A tyrosine on the first helix of the target offers a binder both a broad aromatic ring and a hydroxyl group, amid a patch rich in leucine and methionine. The target is a dynein heavy chain linker domain-containing protein from Timema, possibly just one domain of it. All structures and binding effects described here are computed, not measured.

The target sequence: MADMLLPYKKLYENASEFMTKHEMWMSSQVGSFDPEAIDTDVATYFRTIYKLEKTFSDLPAVKQLSGTIRLKIEAFREHMPIVQTLGNPGMKDRHWERVSEIVGFPIKAGPDLTLAKSKEEVQDVMTEEKEDTSWRMMVMN

The starting binder, an 86-residue miniprotein: KKLKKLKKKILKRNQRAFRKAQRALKAYDSGEFDDDDGDDDDDDDESLPKRIYKQFAANFAEFMKLYFPDIDPKVIKAFEQQFKDN

Computed backbone of the complex, before any changes:
């Protein structure tokens, strides 16, 4: 009986830890955390949740809840390249002008540019603009 | 913010409840419990493991609704029902 609880214990622990850290990271300023370190930390949560989703294959509701968490983790991981680019210490005024031009309004480094704001105002907009190669090459030129 | 404080409170409570549930199930599996609460003659005849799994389902559903407010309510209800029908 106790061993049958273990997958649910893992699910709750990994989901709650990820969601807690996710909120902390999303409210932090771009550049205050290393995105590669964030992704390394998050990869452990992703792997565990992914395995649990498969473990629950015969239990559709808990499988779907596990998948909901997995998709949140995936979306967060997909945001890390933008955070790395915007947090690059080589960013100059001309690069910020280019980002602002692409998204259609002024965006600048500073305490107001959180990970959440960079997702809402840069990544989501750039995904809709449909980058054909790498927007990073267009910005950093 | 009041929401962040509520989230911390719920997370802490659920972690404690989950650890308590795991210890209780280990004791049940080993047969070390020496009190029989099932002798009360009422209409609640659920076994200890069933009660523990139902409590977990309720706690996790609360967590999911808190962090995923747009989640389909039917999925949450199906999840809770899974443990009721044991």
């Amino acid at each position: 009986m106790a061993d049958m609880l273990l997958p649910y214990k893992k699910l709750y622990e990994n989901a709650s830890e990820f969601m807690t850290k996710h909120e902390m990271w999303m409210s932090s300023q771009v550049g205050s955390f290393d995105p590669e370190a964030i992704d390394t930390d998050v990869a452990t949560y992703f792997r565990t949740i992914y395995k649990l989703e498969k473990t629950f294959s015969d239990l559709p509701a808990v499988k779907q809840l596990s998948g909901t968490i997995r998709l949140k983790i995936e979306a967060f991981r997909e945001h890390m390249p933008i955070v790395q680019t915007l947090g690059n210490p080589g960013m100059k005024d001309r690069h910020w002008e280019r980002v602002s031009e692409i998204v259609g309004f002024p965006i600048k480094a500073g305490p107001d540019l959180t990970l959440a704001k960079s997702k809402e105002e840069v990544q989501d907009v750039m995904t809709e603009e449909k980058e054909d190669t790498s927007w990073r090459m267009m910005v950093m030129n | 913010k009041k929401l962040k404080k509520l989230k911390k409170k719920i997370l802490k409570r659920n972690q404690r409840a989950f650890r308590k549930a795991q210890r209780a199930l280990k004791a049940y599996d080993s047969g070390e419990f020496d009190d029989d609460d099932g002798d009360d003659d009422d209409d609640d005849d659920e076994s200890l493991p069933k009660r523990i799994y139902k409590q977990f389902a309720a706690n996790f559903a609360e967590f999911m609704k808190l962090y995923f407010p747009d989640i389909d309510p039917k999925v949450i209800k199906a999840f809770e029902q899974q443990f009721k029908d044991n």

That tyrosine is the target's Tyr12. The binder's first helix runs past it toward the target's N-terminus, its second brings Phe56, Phe60 and Phe63 against the same target helix, and its third covers the target's Leu59 to Leu65. Each mutant is made from the best design so far, the working design, and compared with it. Changes always refer to the binder.

The first mutant combines N14Y, L25Q, D29M and F83L, and is far less likely to bind, by the model. Tyr14 still rests on the target's Tyr12, and Leu83 on its Tyr8. Near the target's N-terminus, Gln25 gives up leucine's packing on Met1 and Ala2 while gaining a backbone hydrogen bond, and Met29 cannot make aspartate's hydrogen bonds. The binder's Phe18 and Tyr53 lose contacts too, so the damage may be spread out.

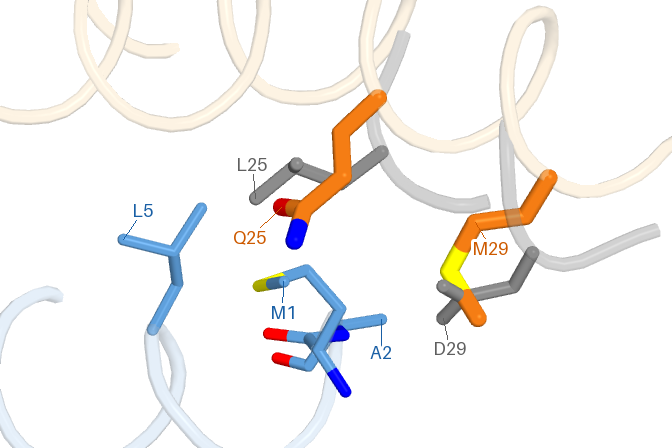
L25Q and D29M beside the target's Met1, Ala2 and Leu5, with old side chains gray, new ones orange and target residues blue. Throughout, dashed lines are the polar contacts of just the one model drawn; only those that persist from model to model count as bonds in the text.

With F18M, L25I, D29E and F79K, the predicted effect is strongly negative. The model cannot place the binder reliably, leaving no new contacts to read. Phe18 lay against the target's Leu5, Tyr8 and Lys9, and Phe79 against its Val62 and Leu65. A charged lysine seems ill suited to that greasy pair, though any of the changes could contribute.

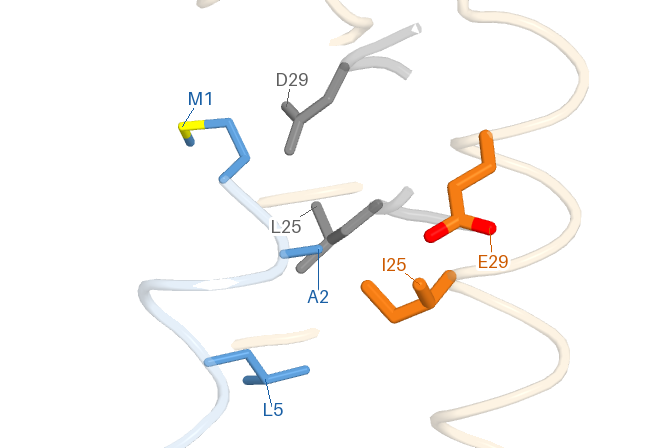
L25I and D29E, overlaid on the earlier pose, near the target's Met1, Ala2 and Leu5.

I71V, in the loop after the binder's second helix, is predicted to be tolerated. Isoleucine only grazed the target's Leu65 and Thr68, and the smaller valine settles against Thr68. This edge position seems able to spare a carbon, but with no clear gain the change is not kept.

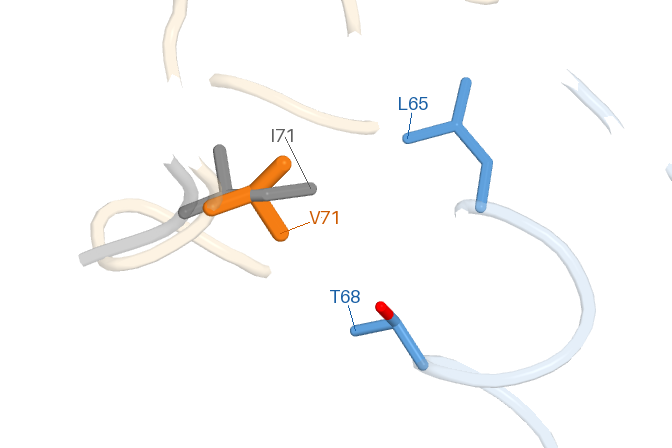
I71V with the target's Leu65 and Thr68.

The modelled interaction gets much weaker with Q15L, L25M, F56M and F63N, and no dependable complex emerges. Phe56 had covered the target's Tyr8, while Phe63 spanned Tyr12, Ala15, Ser16 and Met19. Losing both rings, one to a small polar asparagine, plausibly removes too much packing surface.

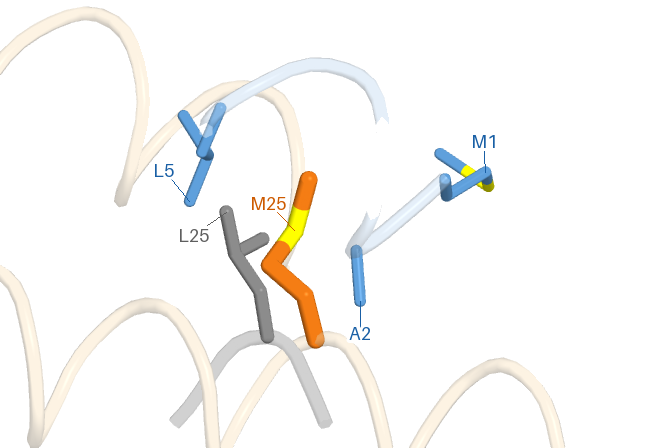
L25M with the target's Met1, Ala2 and Leu5.

A mutant carrying A21F, D29E, F60M and Q82K is predicted to be severely damaged, and its placement is uncertain. Phe60 sat centrally against the target's Leu11, Tyr12 and Leu65, where flexible methionine may be a poor substitute for a flat ring. The first helix also has to accommodate phenylalanine in place of a tiny alanine near the target's Leu5.

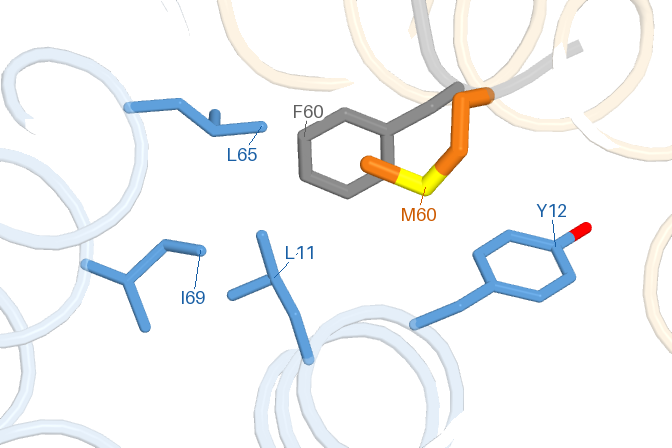
F60M among the target's Leu11, Tyr12, Leu65 and Ile69.

Under P49L, F68R, A78P and F83I, the modelled interface deteriorates sharply, with no trustworthy binding mode. Arginine brings charge to where Phe68 nestled among the target's Met19, Thr68, Ile69 and Lys72. Proline, lacking a backbone amide hydrogen, could also disrupt the binder's third helix. Their effects cannot be separated.

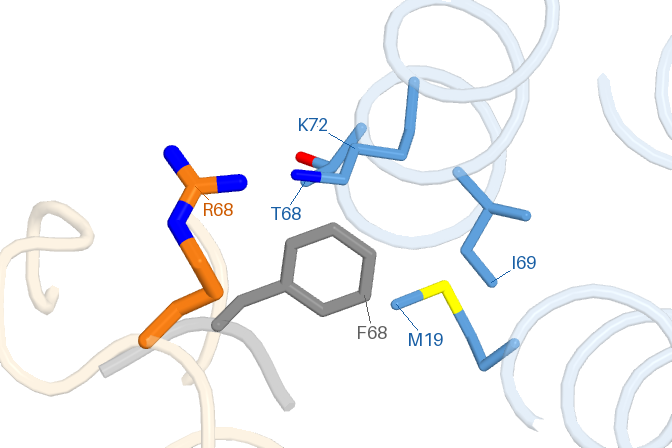
F68R, overlaid on the earlier pose, among the target's Met19, Thr68, Ile69 and Lys72.

Y28F, D29E, F60A and F68V together make binding much less likely, by the model, which finds no settled arrangement. Alanine and valine are nonpolar but far smaller than the rings they replace. This hints that the pockets around binder positions 60 and 68 need volume as well as hydrophobicity.

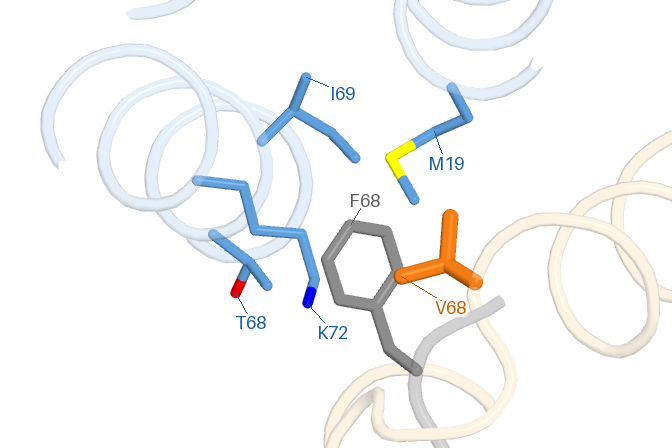
F68V among the target's Met19, Thr68, Ile69 and Lys72.

F60E on its own is predicted to be highly damaging. The ring's packing against the target's Leu11, Tyr12 and Leu65 gives way to a complex the model cannot resolve. A carboxylate there would probably have to shed water without finding a compensating charge. Because this change stands alone, it ties the loss directly to position 60.

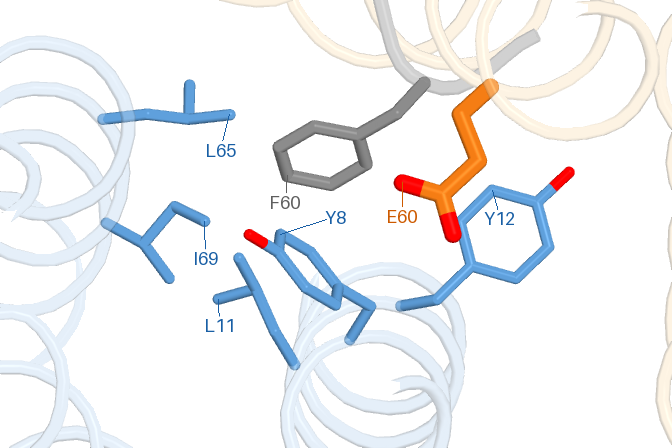
F60E among the target's Tyr8, Leu11, Tyr12, Leu65 and Ile69.

With N14Q, the modelled interface improves. Asparagine in the binder's first helix simply lay against the target's Tyr12, whereas glutamine keeps that contact and adds a hydrogen bond to it. The extra methylene presumably brings the amide within reach. This mutant becomes the working design.

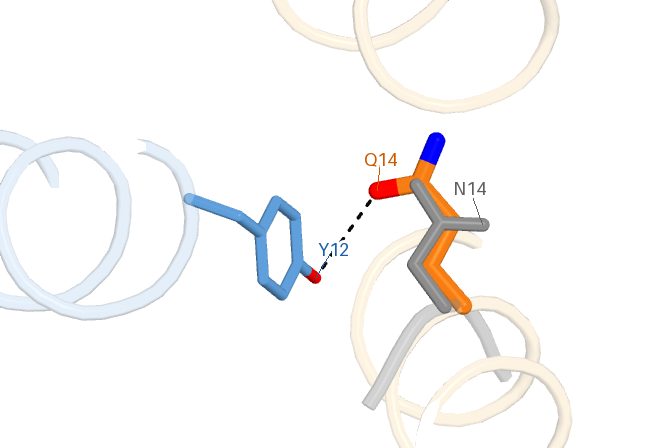
N14Q beside the target's Tyr12.

The predicted effect of K7H, F63Y, F68W and F79Y is heavily negative, and the binder's position becomes unreliable. Histidine is unlikely to sustain the salt bridge that Lys7 made with the target's Glu23. The other changes keep aromatic rings but add hydroxyls or bulk, so aromatic character alone may not be enough in these pockets.

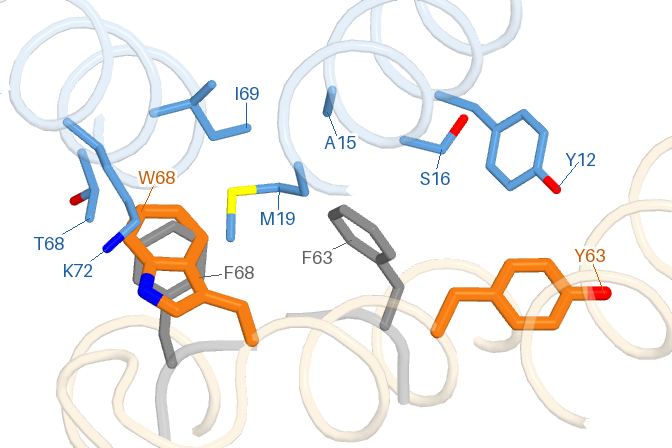
F68W and F63Y with the target's Tyr12, Ala15, Ser16, Met19, Thr68, Ile69 and Lys72.

The modelled interaction gets weaker with A21L. Neither side chain touches the target consistently, but farther along the same helix Leu25 loses the target's Met1 and Ala2, and Asp29 loses its hydrogen bond to the Met1 backbone. The larger residue may nudge the helix out of place, an indirect effect that the contacts only suggest.

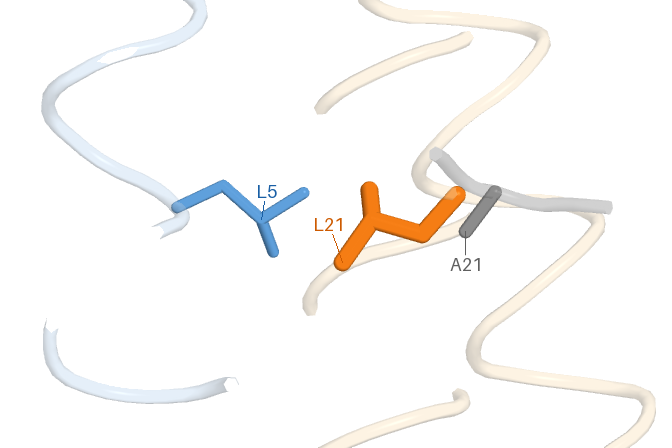
A21L near the target's Leu5.

F63V, M64L, I71Q and F83L give a mutant that is far less likely to bind, by the model. Valine lets go of the whole stretch from the target's Tyr12 to Met19 that Phe63 covered. Leu64 retains the target's Leu65 but not Thr68 or Ile69, while Gln71 meets Leu65 and Leu83 stays on Tyr8. Thinner packing at positions 63 and 64 is a plausible cause, and Gln14 loses its hydrogen bond as well.

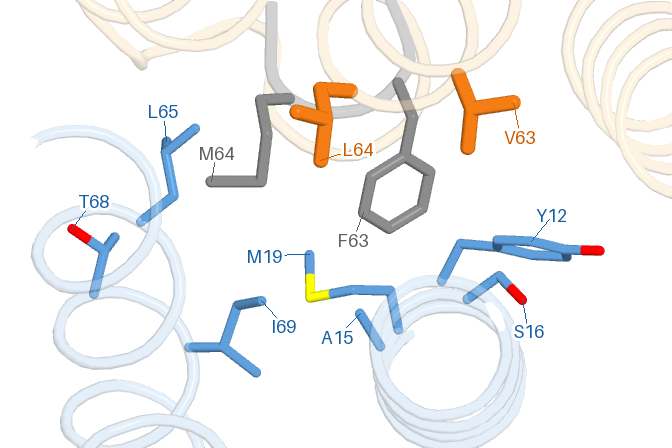
F63V and M64L with the target's Tyr12, Ala15, Ser16, Met19, Leu65, Thr68 and Ile69.

The combination of L11A, F18I, Y53K and I71V is predicted to be damaging. Ala11 makes no lasting contact, and Ile18 leaves the target's Leu5 and Lys9 to skim Ser16 and Thr20. Lys53 keeps the target's Leu5 but drops Met4 and tyrosine's backbone hydrogen bonds, while Val71 again meets Thr68. The first helix appears to have slid, since Gln14 parts from the target's Tyr12, Ala21 arrives there, and the Lys7 salt bridge breaks.

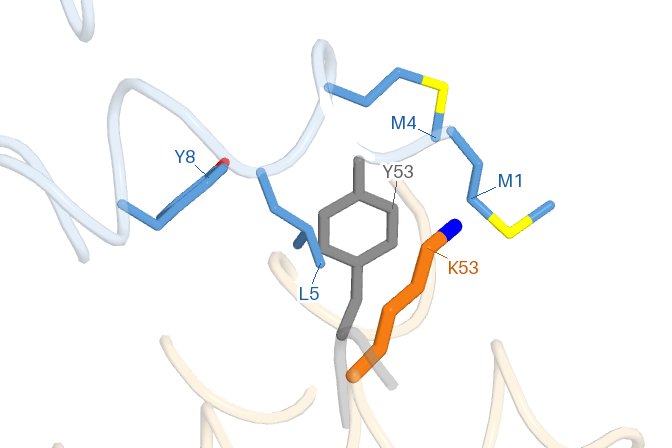
Y53K with the target's Met1, Met4, Leu5 and Tyr8.

After F18R, I76V, A78S and Q82V, the modelled interface deteriorates greatly, and no convincing complex forms. Arginine replaces a ring that lay on the target's Leu5 and Lys9, perhaps setting like charges side by side. In the third helix, Gln82 had rested on the target's Leu59, and both valine and serine favor helices less than glutamine and alanine do.

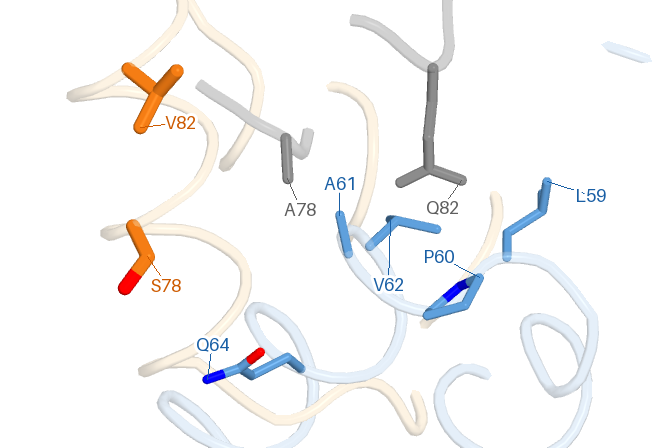
Q82V and A78S, overlaid on the earlier pose, beside the target's Leu59, Pro60, Ala61, Val62 and Gln64.

For D29A, the predicted effect is neutral. Alanine abandons aspartate's hydrogen bonds to the backbone of the target's Met1 and Ala2, and the binder's Leu25 slips off Met1. Exposed bonds to a chain end may be worth little, since water can replace them. That also cautions against blaming earlier losses on these bonds alone. The working design keeps Asp29.

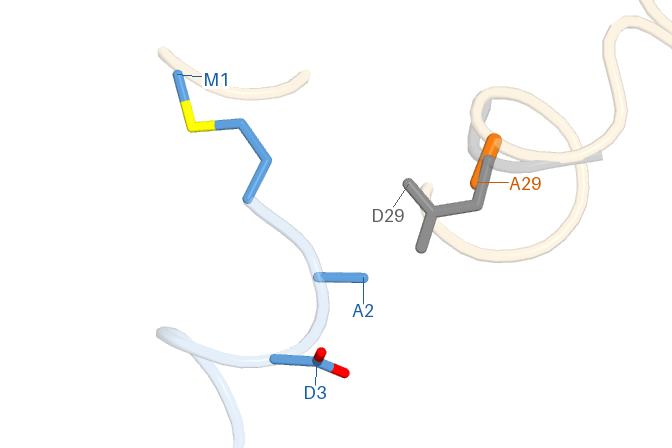
D29A near the target's Met1, Ala2 and Asp3.

With Y53K, N59S, Q82E and N86Q, the modelled interaction gets stronger. Glu82 keeps glutamine's contact with the target's Leu59, adds Ala61, and hydrogen-bonds to the backbone of Ala61 and Val62. A carboxylate suits the free amide groups at the start of a helix. Gln86 reaches the target's Met4 and Leu59 and hydrogen-bonds to Tyr8, where asparagine had no stable contact. Lys53 touches only Met4, and position 59 stays clear of the target.

The new contacts at the binder's C-terminal end may outweigh the lost hydrogen bonds of Tyr53 and Gln14, but no change is tested alone, and Y53K also appeared in a mutant that fared worse. All four changes are carried forward.

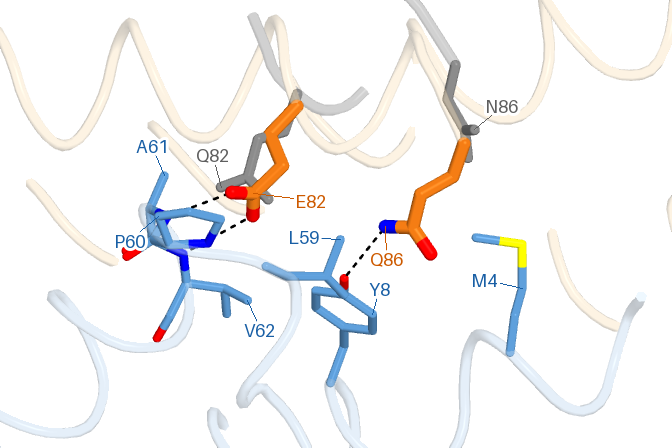
Q82E and N86Q with the target's Met4, Tyr8, Leu59, Pro60, Ala61 and Val62.

The best design overall therefore carries N14Q, Y53K, N59S, Q82E and N86Q. It has a confidently modelled interface and is predicted to be far more likely to bind than the starting design.

Its sequence: KKLKKLKKKILKRQQRAFRKAQRALKAYDSGEFDDDDGDDDDDDDESLPKRIKKQFAASFAEFMKLYFPDIDPKVIKAFEQEFKDQ

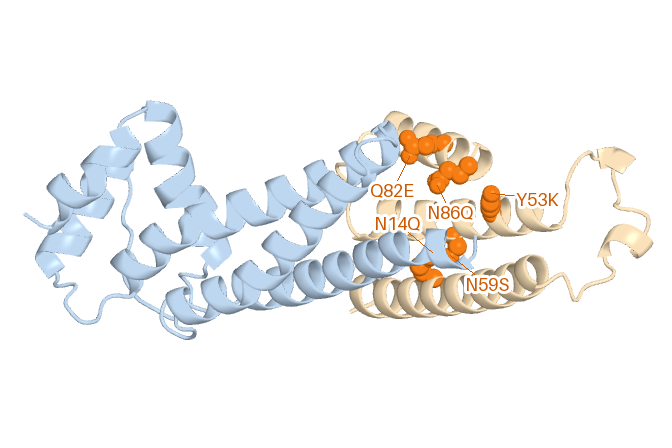
The whole final complex, with the target pale blue, the binder pale orange and side chains that differ from the start as orange spheres.

For this target, the predictions favor a phenylalanine-rich core over the nonpolar surface around its Leu5, Tyr8, Leu11, Tyr12, Met19 and Leu65. The evidence is clearest for the binder's Phe60. Phe18, Phe56, Phe63, Phe68, Phe79 and Phe83, along with Leu25 and Met64, also carry the interface, though they were only changed in groups.

At the rim, the predictions favor polar side chains with enough reach: glutamine at binder position 14 beside the target's Tyr12 and, as part of a combined change, glutamate at 82 by the backbone of Ala61 and Val62 and glutamine at 86 by Tyr8. Position 29 accepts alanine and position 71 valine. The predictions discourage charge at position 60, extra bulk at position 21 and, more tentatively, shrinking, enlarging or adding polarity to the other core rings.